The starting design is a 71-residue minibinder with four helices, and it lays the first of them across the β-sheet of its target, the small ribosomal subunit protein bS6 from Bacillota.

Target sequence: MRRETGLKYELVYIIDPDVDEEARKALIERFGAMIESNGGTVEKTDEWGKRHLAYPINDKTEGYYVLVNFTAETSVPREIERNLGITESIMKYMVIRVDEKRSVVKPRAQRVAAQESASAAPATEAPAEPAQDE

Starting design: GSMSREEALQNLGLIIFRYLKRLGVEGEEEFERRSEEIGRILKTFSTEDLARYVERLRESEDFFEDWLEAQ

Backbone model:
Amino acid sequence: MRRETGLKYELVYIIDPDVDEEARKALIERFGAMIESNGGTVEKTDEWGKRHLAYPINDKTEGYYVLVNFTAETSVPREIERNLGITESIMKYMVIRVDEKRSVVKPRAQRVAAQESASAAPATEAPAEPAQDE
Amino acid sequence: GSMSREEALQNLGLIIFRYLKRLGVEGEEEFERRSEEIGRILKTFSTEDLARYVERLRESEDFFEDWLEAQ
Repeated sequence: MRRETGLKYELVYIIDPDVDEEARKALIERFGAMIESNGGTVEKTDEWGKRHLAYPINDKTEGYYVLVNFTAETSVPREIERNLGITESIMKYMVIRVDEKRSVVKPRAQRVAAQESASAAPATEAPAEPAQDE
Repeated sequence: GSMSREEALQNLGLIIFRYLKRLGVEGEEEFERRSEEIGRILKTFSTEDLARYVERLRESEDFFEDWLEAQ
């Protein structure tokens, strides 16, 4: 039974905060339509609004965050990112694959086991700190 | 190394935002505080490590949670 075979994705993008409200809504509608014209299905669009950026982009410290959940075949995210990348008022974007099989409600059944071996695990990923800025 | 440090940090900023939203952090003050805390930790890492984290976080939400707890 492999009908409805698209994968779930979340597009996160940031609109330049200086774009006015009317132009911003037009952009959001345009990208929703773009996803669908490329064979995706928009499930939900969530406008979070202006937020302080964790890292400045083009010397701006705020941006307007939009999240779009959609279903599509694996070739579609690349086209979506291409379209966002040529739009000047989009400061940053990323398409993230959503793992719908994983419920994160139970992060680790190994919490008890991690407590017993907590001395061993945490530092292995980052022991190589060359501490150079090159 | 194909990704610049600035690009890696900006991409991780999107991932931090998405992570905190998925945890249900709703208050603006708490959201900003936690985002700043995670951001400061990320700034201590090399560009190569940051680029690697961006790639892995696209593939596994559990990796990000485990990594944060280790910090």

All structures and binding outcomes here come from computational prediction rather than measurement.

At the centre of helix 1, the binder's Leu14 rests on a patch formed by the target's Val12, Ile14, Lys92, Tyr93 and Met94. Further along, the binder's Phe17 meets the target's Trp48, Tyr65 and Leu67, while Arg18 and Lys21 form salt bridges to the target's Glu10 and Asp46, respectively. Each variant below is built from the best design so far, called the parent, and compared with it.

With methionine in place of Gly39, the first variant comes out far ahead in the prediction. Glycine at this spot in helix 2 makes no lasting contact, whereas methionine reaches Ala54 and Tyr55 in a target loop. Covering that nonpolar surface probably helps, though the binder also shifts, bringing Ile15 against the target's Ile96 and Glu26 against the target's Trp48 and Arg51. This variant becomes the parent.

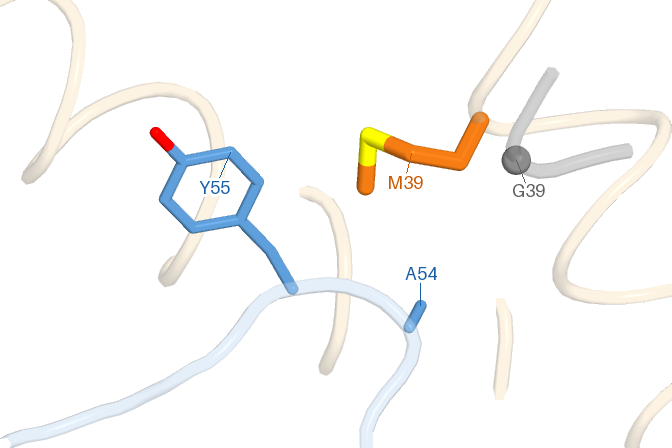
Methionine (new side chain, orange) in place of Gly39 (old residue, gray), with the target's Ala54 and Tyr55 in blue. Only one of the repeated predictions is pictured each time, with dashes for its possible hydrogen bonds; the text goes by what most predictions agree on, which may be fewer bonds.

Glutamate in place of Gln10, in helix 1, leaves predicted binding about the same. Both side chains lie against the target's Tyr55, Ile57 and Lys92. Glutamate forms a salt bridge with that lysine but gives up a hydrogen bond to the backbone of the target's Pro56, so gain and loss may cancel. The parent keeps Gln10.

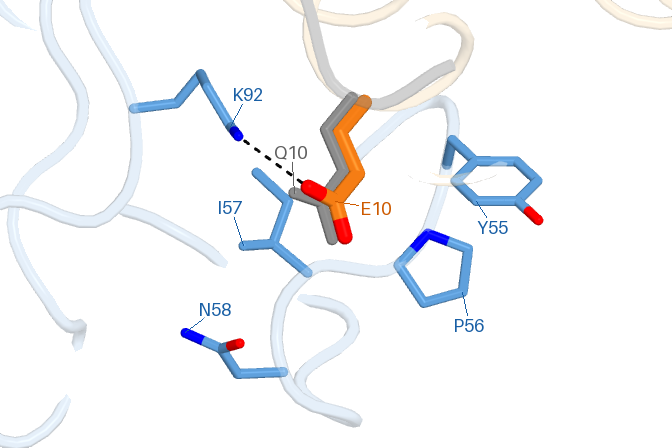
Glutamate in place of Gln10, beside the target's Tyr55, Pro56, Ile57 and Lys92.

A variant with lysine in place of Leu14 is predicted to bind far more weakly. In the parent, this leucine nestles against the target's Ile14, Lys92 and Tyr93. Lysine finds no stable partner, and the binder adopts a different pose. The likely reason is the cost of burying a positive charge in a largely nonpolar patch beside another lysine.

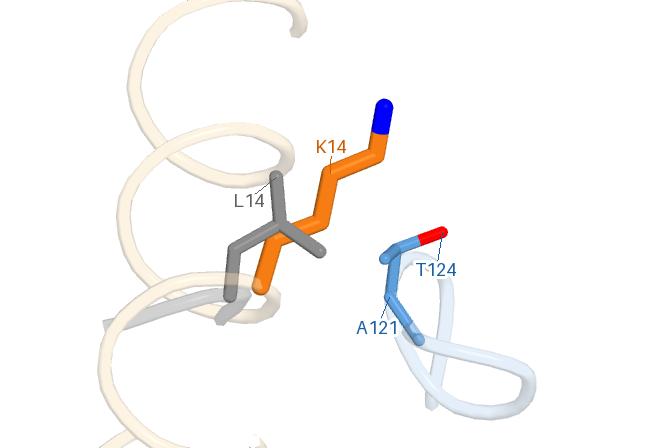
Lysine in place of Leu14, with the parent overlaid on the new pose and the target's Ala121 and Thr124 drawn.

Next come valine in place of Ile15 and glutamate in place of Val25, and the pair falls behind in the prediction. The shorter side chain at position 15 still touches the target's Met94 but no longer its Ile96. In the binder's loop, position 25 loses a glancing contact with the target's Trp48, and neighbouring Glu26 loses its contacts too. Either substitution could be responsible.

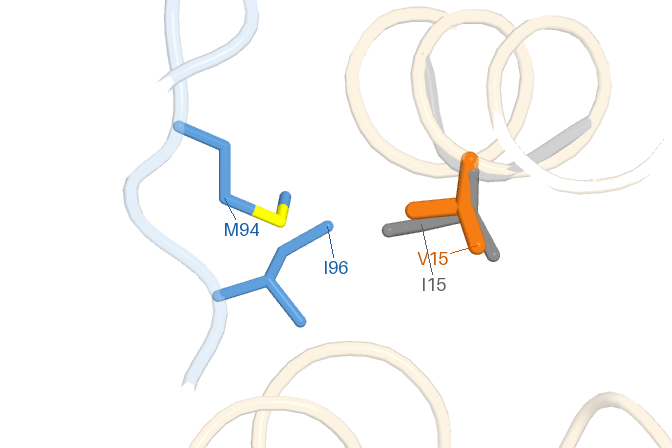
Valine in place of Ile15 near the target's Met94 and Ile96, with the parent overlaid on the new pose.

Proline in place of Arg34 puts the design far behind in the prediction. The arginine's salt bridge to the target's Glu116 disappears, and proline offers no contact in return. Proline also lacks the backbone hydrogen that a helix relies on, so it may distort helix 2, which carries Met39.

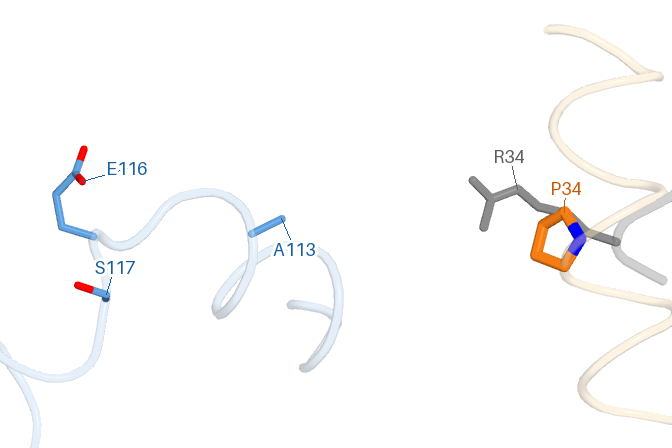
Proline in place of Arg34, with the target's Ala113, Glu116 and Ser117.

Leucine in place of Asn11, tyrosine in place of Arg22 and isoleucine in place of Val25 together come out level with the parent in the prediction. On helix 1, Leu11 adds contact with the target's Lys92, and Tyr22 hydrogen-bonds to the target's Glu10, where arginine had sat near the like-charged target Lys106. However, the binder's Glu26 and Glu28 lose contacts around the target's Trp48 and Arg51, perhaps offsetting those gains. None of the three is kept.

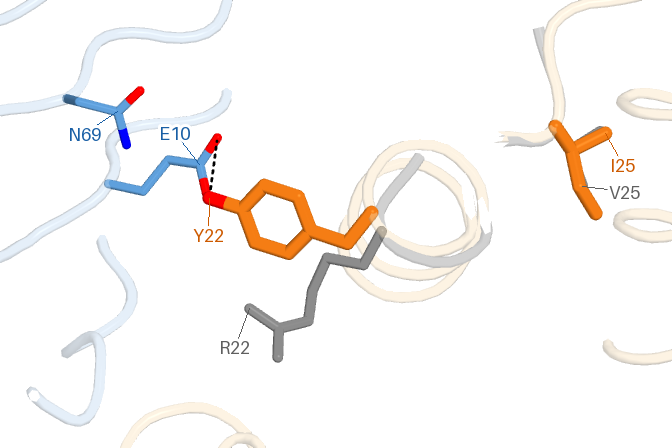
Tyrosine in place of Arg22 and isoleucine in place of Val25, with the target's Glu10 and Asn69 and the parent overlaid.

Arginine in place of Glu32 makes little difference to predicted binding. Either residue leans from helix 2 onto the target's His52, which suggests that this contact cares little about the sign of the charge. The parent stays as it is.

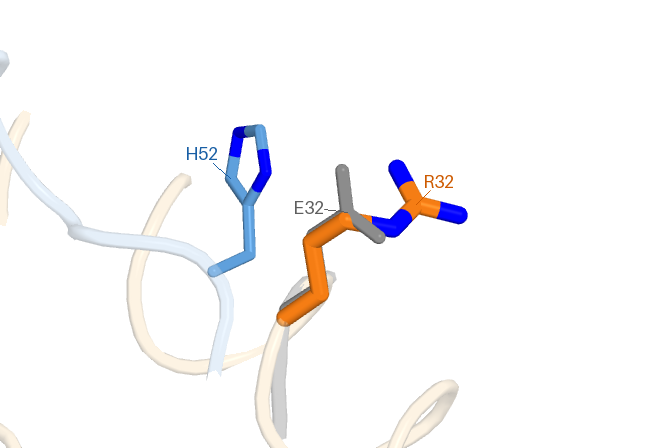
Arginine in place of Glu32, next to the target's His52.

With tryptophan in place of Glu26, the binder is predicted to bind more weakly. This loop position keeps its backbone hydrogen bond to the target's Arg51 but no longer rests on the target's Trp48, and the binder's Lys21 loses some contact with the target's Asp46. The bulky ring may simply fit less well than a flexible glutamate.

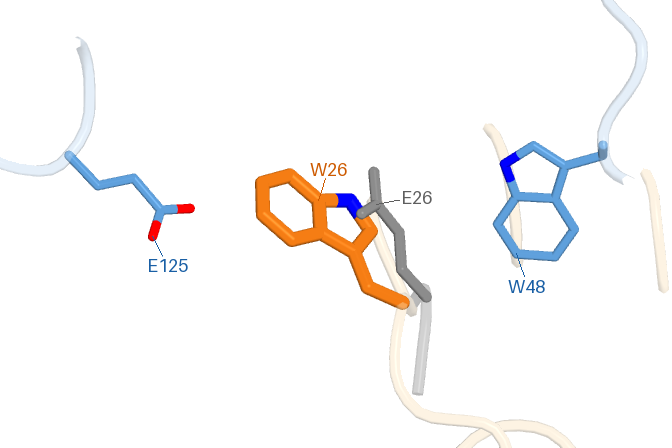
Tryptophan in place of Glu26, with the target's Trp48 and Glu125 and the parent overlaid on the new pose.

Tryptophan in place of Phe17, combined with tyrosine in place of Glu69, comes out far behind in the prediction. The larger ring at position 17 stays against the target's Trp48 and Tyr65 but trades its Leu67 for Arg51, while the binder's Glu26 loses its hold nearby. On helix 4, Tyr69 touches the target's Pro107, giving up a salt bridge to the target's Arg108. Crowding and the lost charge pair are both plausible causes.

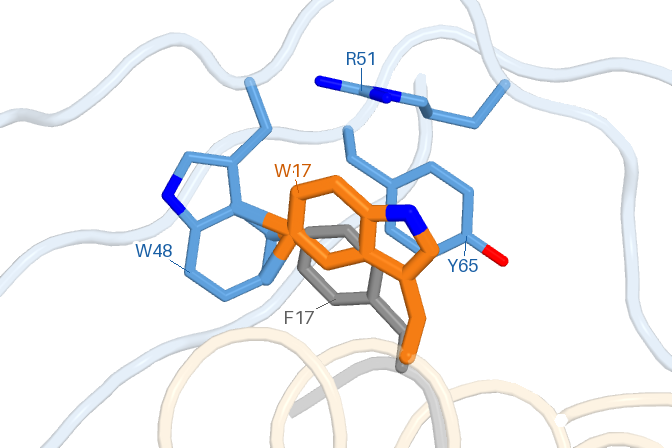
Tryptophan in place of Phe17 among the target's Trp48, Arg51 and Tyr65, with the parent overlaid.

Predicted binding holds steady with tyrosine in place of Arg18. A hydrogen bond replaces the salt bridge to the target's Glu10, and the ring adds the target's Leu67 to existing contacts with its Val12 and Ile96. Meanwhile the binder's Lys21 loses its salt bridge to the target's Asp46. It looks like an even trade, and it is not carried forward.

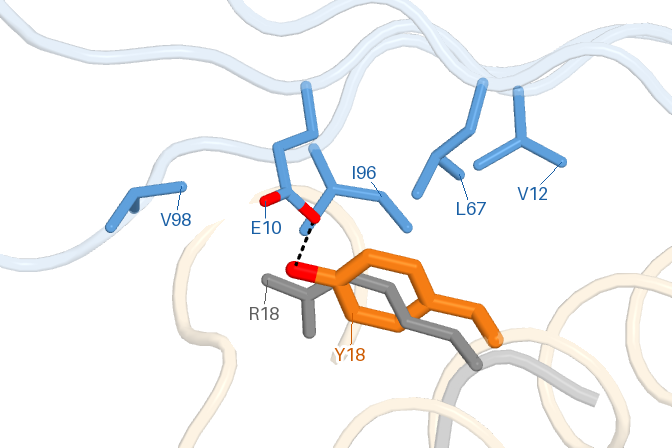
Tyrosine in place of Arg18 by the target's Glu10, Val12, Leu67 and Ile96, with the parent overlaid.

A variant with alanine in place of Phe17 and arginine in place of Asp66 is predicted to bind more tightly. Locally, both remove contacts: Ala17 still meets the target's Trp48 and Tyr65 but not its Leu67, and position 66 in helix 4 loses a salt bridge to the target's Arg108. Yet the binder resettles, with Phe31 reaching the target's Arg51 and Glu36 hydrogen-bonding to the target's His52. A smaller residue at 17 may let helix 2 sit better, though the two effects cannot be separated. Both substitutions pass into the new parent.

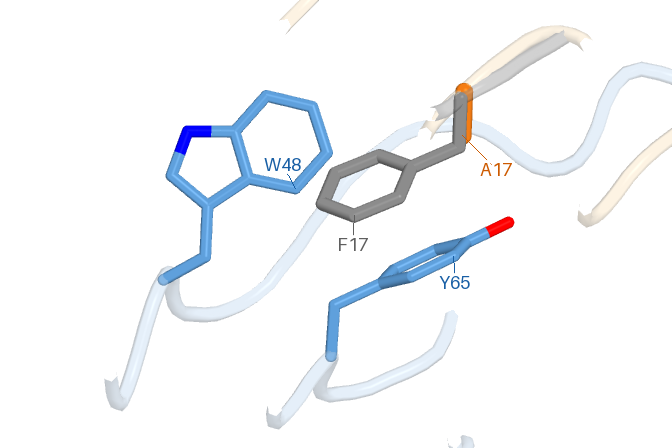
Alanine in place of Phe17 beside the target's Trp48 and Tyr65, with the earlier binder overlaid on the new pose.

Alanine in place of Arg18, phenylalanine in place of Leu57 and leucine in place of Glu61 come out ahead in the prediction. Ala18 gives up the salt bridge to the target's Glu10, but the binder's Lys21 takes it over and also hydrogen-bonds to the target's Asn69. On helix 4, Leu61 lies against the target's nonpolar Ile96 and Val98, and its backbone pairs with that of the target's Arg97. Phe57, like the leucine before it, only grazes the target. The new packing and the rearranged salt bridge could both contribute, and the parent now carries all three substitutions.

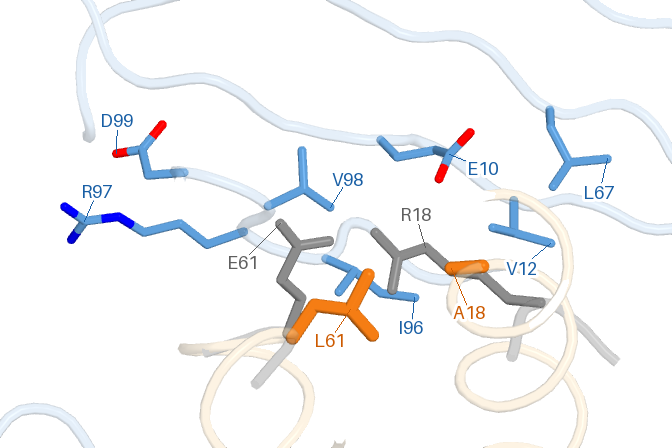
Alanine in place of Arg18 and leucine in place of Glu61, with target residues including Glu10, Ile96, Arg97 and Val98.

With isoleucine in place of Leu14, glutamate in place of Ile15 and tyrosine in place of Phe57, binding is predicted to be far weaker. The variant cannot be placed reliably on the target, so its contacts are unknown. In the parent, Leu14 and Ile15 cover the nonpolar strip around the target's Met94. A charge there is a reasonable suspect, but the altered branching at 14 or the hydroxyl at 57 may matter too.

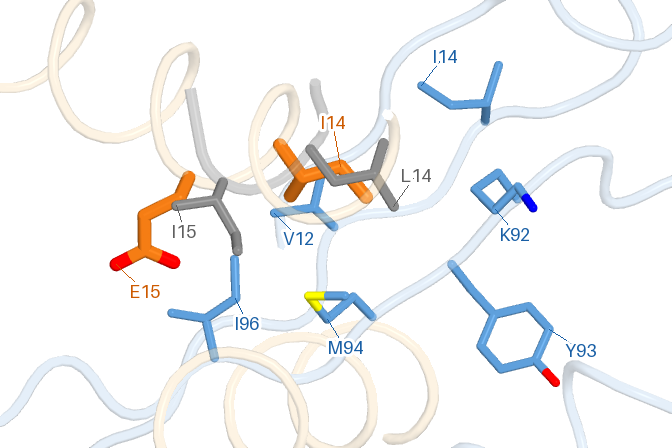
Isoleucine in place of Leu14 and glutamate in place of Ile15, laid onto the parent's pose by the target's Val12, Ile14, Met94 and Ile96.

Aspartate in place of Asn11, isoleucine in place of Glu26 and alanine in place of Glu32 roughly tie with the parent in the prediction. Asp11 gains a salt bridge to the target's Lys92, and Ile26 settles on the target's Trp48, while Ala32 loses touch with the target's His52. These changes may balance out, and none is retained.

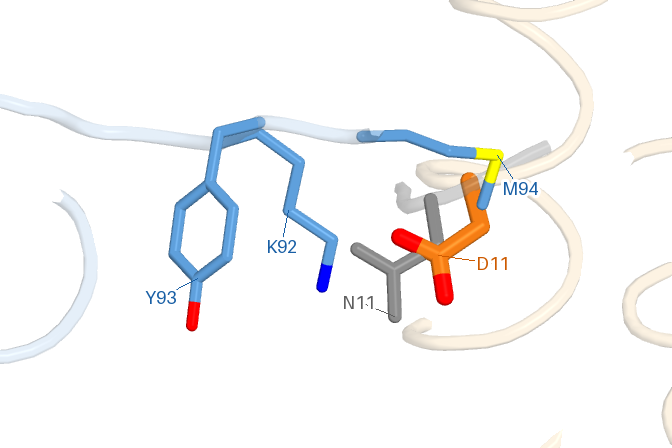
Aspartate in place of Asn11, near the target's Lys92, Tyr93 and Met94.

Lysine in place of Glu28 is predicted to bind about as tightly as the parent. Glutamate at this end of helix 2 only brushes the target, whereas lysine hydrogen-bonds to the backbone of the target's Lys50 and lies along its Arg51. The contacts do not explain why this brings no benefit. Glu28 stays.

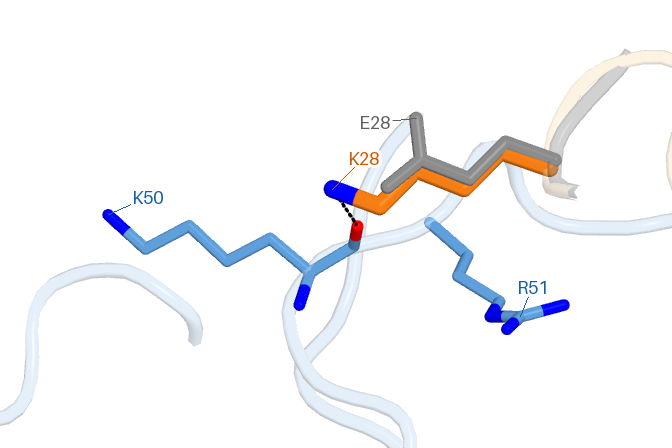
Lysine in place of Glu28, with the target's Lys50 and Arg51.

Methionine in place of Phe57 comes out neither ahead nor behind in the prediction. Both side chains on helix 3 just skim the target's Ile96, so the position probably contributes little directly. The parent keeps its phenylalanine.

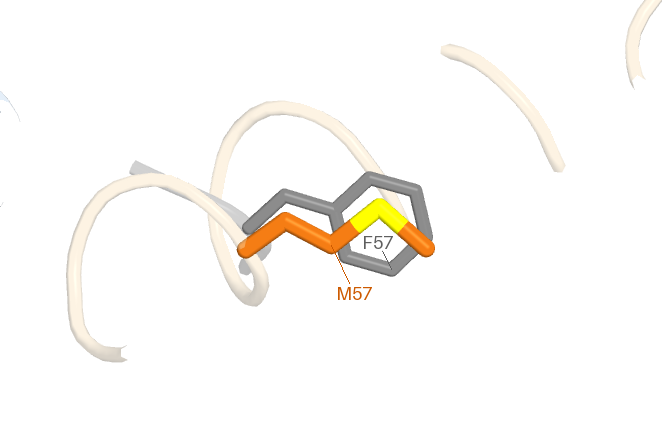
Methionine in place of Phe57, with no target residue near enough to draw.

Pairing tyrosine in place of Phe45 with alanine in place of Phe63 leaves the prediction essentially unchanged. Neither position, one in a loop and one in helix 4, holds a contact with the target before or after. A shift brings the binder's Met39 back onto the target's Tyr55, a contact the current parent lacks, but the pair is not adopted.

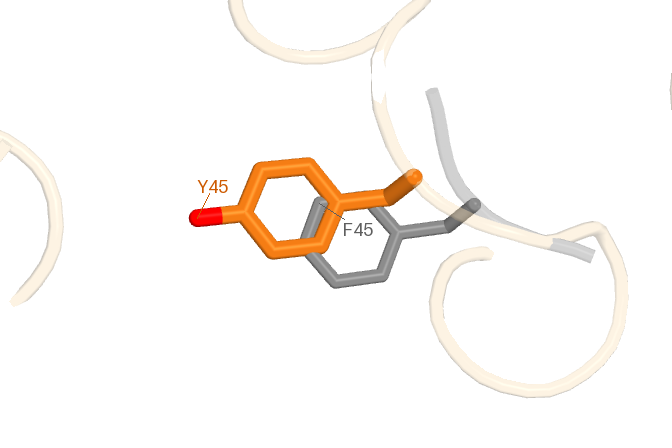
Tyrosine in place of Phe45, with no target residue within drawing range.

Valine in place of Gln10 and histidine in place of Arg56 come out even with the parent in the prediction. Valine keeps the packing against the target's Ile57 and Lys92 without glutamine's hydrogen bonds, suggesting that those bonds are dispensable. Position 56, in helix 3, has no regular target partner in either form. Neither change is kept.

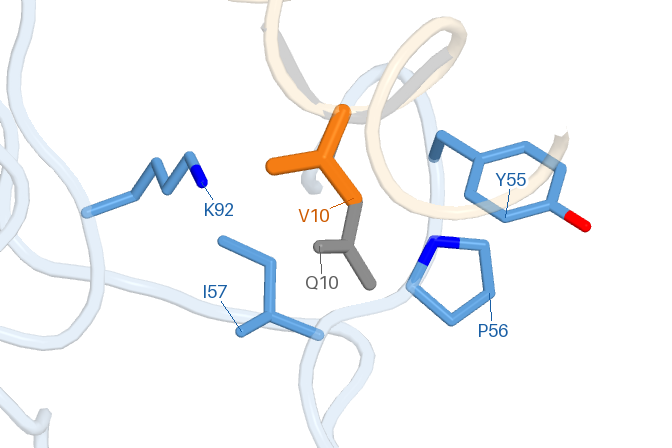
Valine in place of Gln10, beside the target's Tyr55, Pro56, Ile57 and Lys92.

Proline in place of Glu28, lysine in place of Glu32 and alanine in place of Phe63 give much the same predicted binding, so the parent stands. Pro28 touches the target's Arg51, Lys32 maintains the contact with the target's His52, and Ala63 stays off the interface. Proline is probably tolerated here because position 28 lies at the start of helix 2, where its missing backbone hydrogen matters less than at 34.

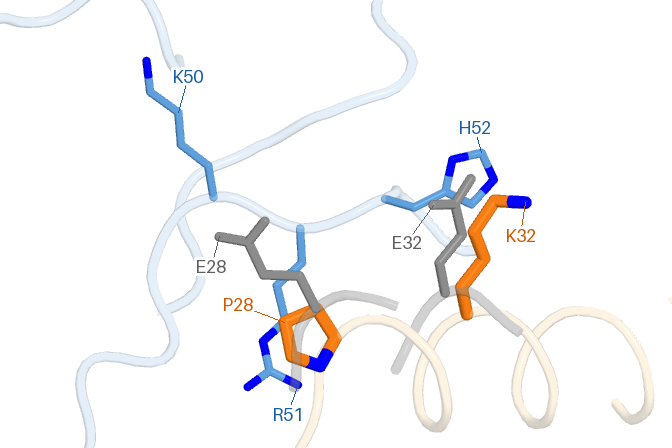
Lysine in place of Glu32 and proline in place of Glu28, with the target's Lys50, Arg51 and His52.

The best design overall carries Ala17, Ala18, Met39, Phe57, Leu61 and Arg66. It is predicted to bind far more tightly than the starting design, and its interface is modelled with confidence.

Final design: GSMSREEALQNLGLIIAAYLKRLGVEGEEEFERRSEEIMRILKTFSTEDLARYVERFRESLDFFERWLEAQ

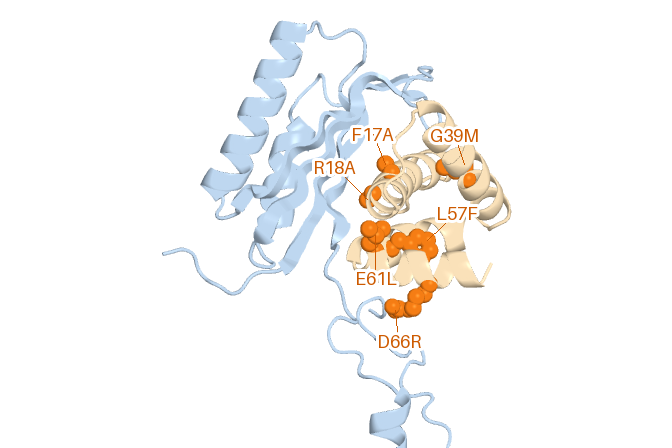
The final complex, with the target in pale blue, the binder in pale orange and side chains that differ from the start as orange spheres.

For this target, the predictions favor a nonpolar centre on helix 1, with the binder's Leu14 and Ile15 covering the sheet around the target's Val12, Ile14, Met94 and Ile96. They also favor methionine at binder position 39, reaching the target's loop at Ala54, the only substitution to improve predicted binding on its own. Leucine at 61 extends the nonpolar cover to the target's Val98, and alanines suit 17 and 18, although each of these was tested only alongside other changes. Around that centre, the binder's aromatic Phe31 meets the target's Trp48 and Tyr65, Lys21 pairs with the target's Glu10 and Asp46, and Arg58 pairs with the target's Glu81.

Binder positions 10, 11, 28 and 32 accept varied side chains, and an extra polar contact there brings no clear predicted gain. The predictions argue against lysine at 14, proline within helix 2 at 34, and tryptophan at 26. Less certainly, because the evidence comes from combined substitutions, they also disfavor a shorter or charged side chain at 15 and a larger ring at 17.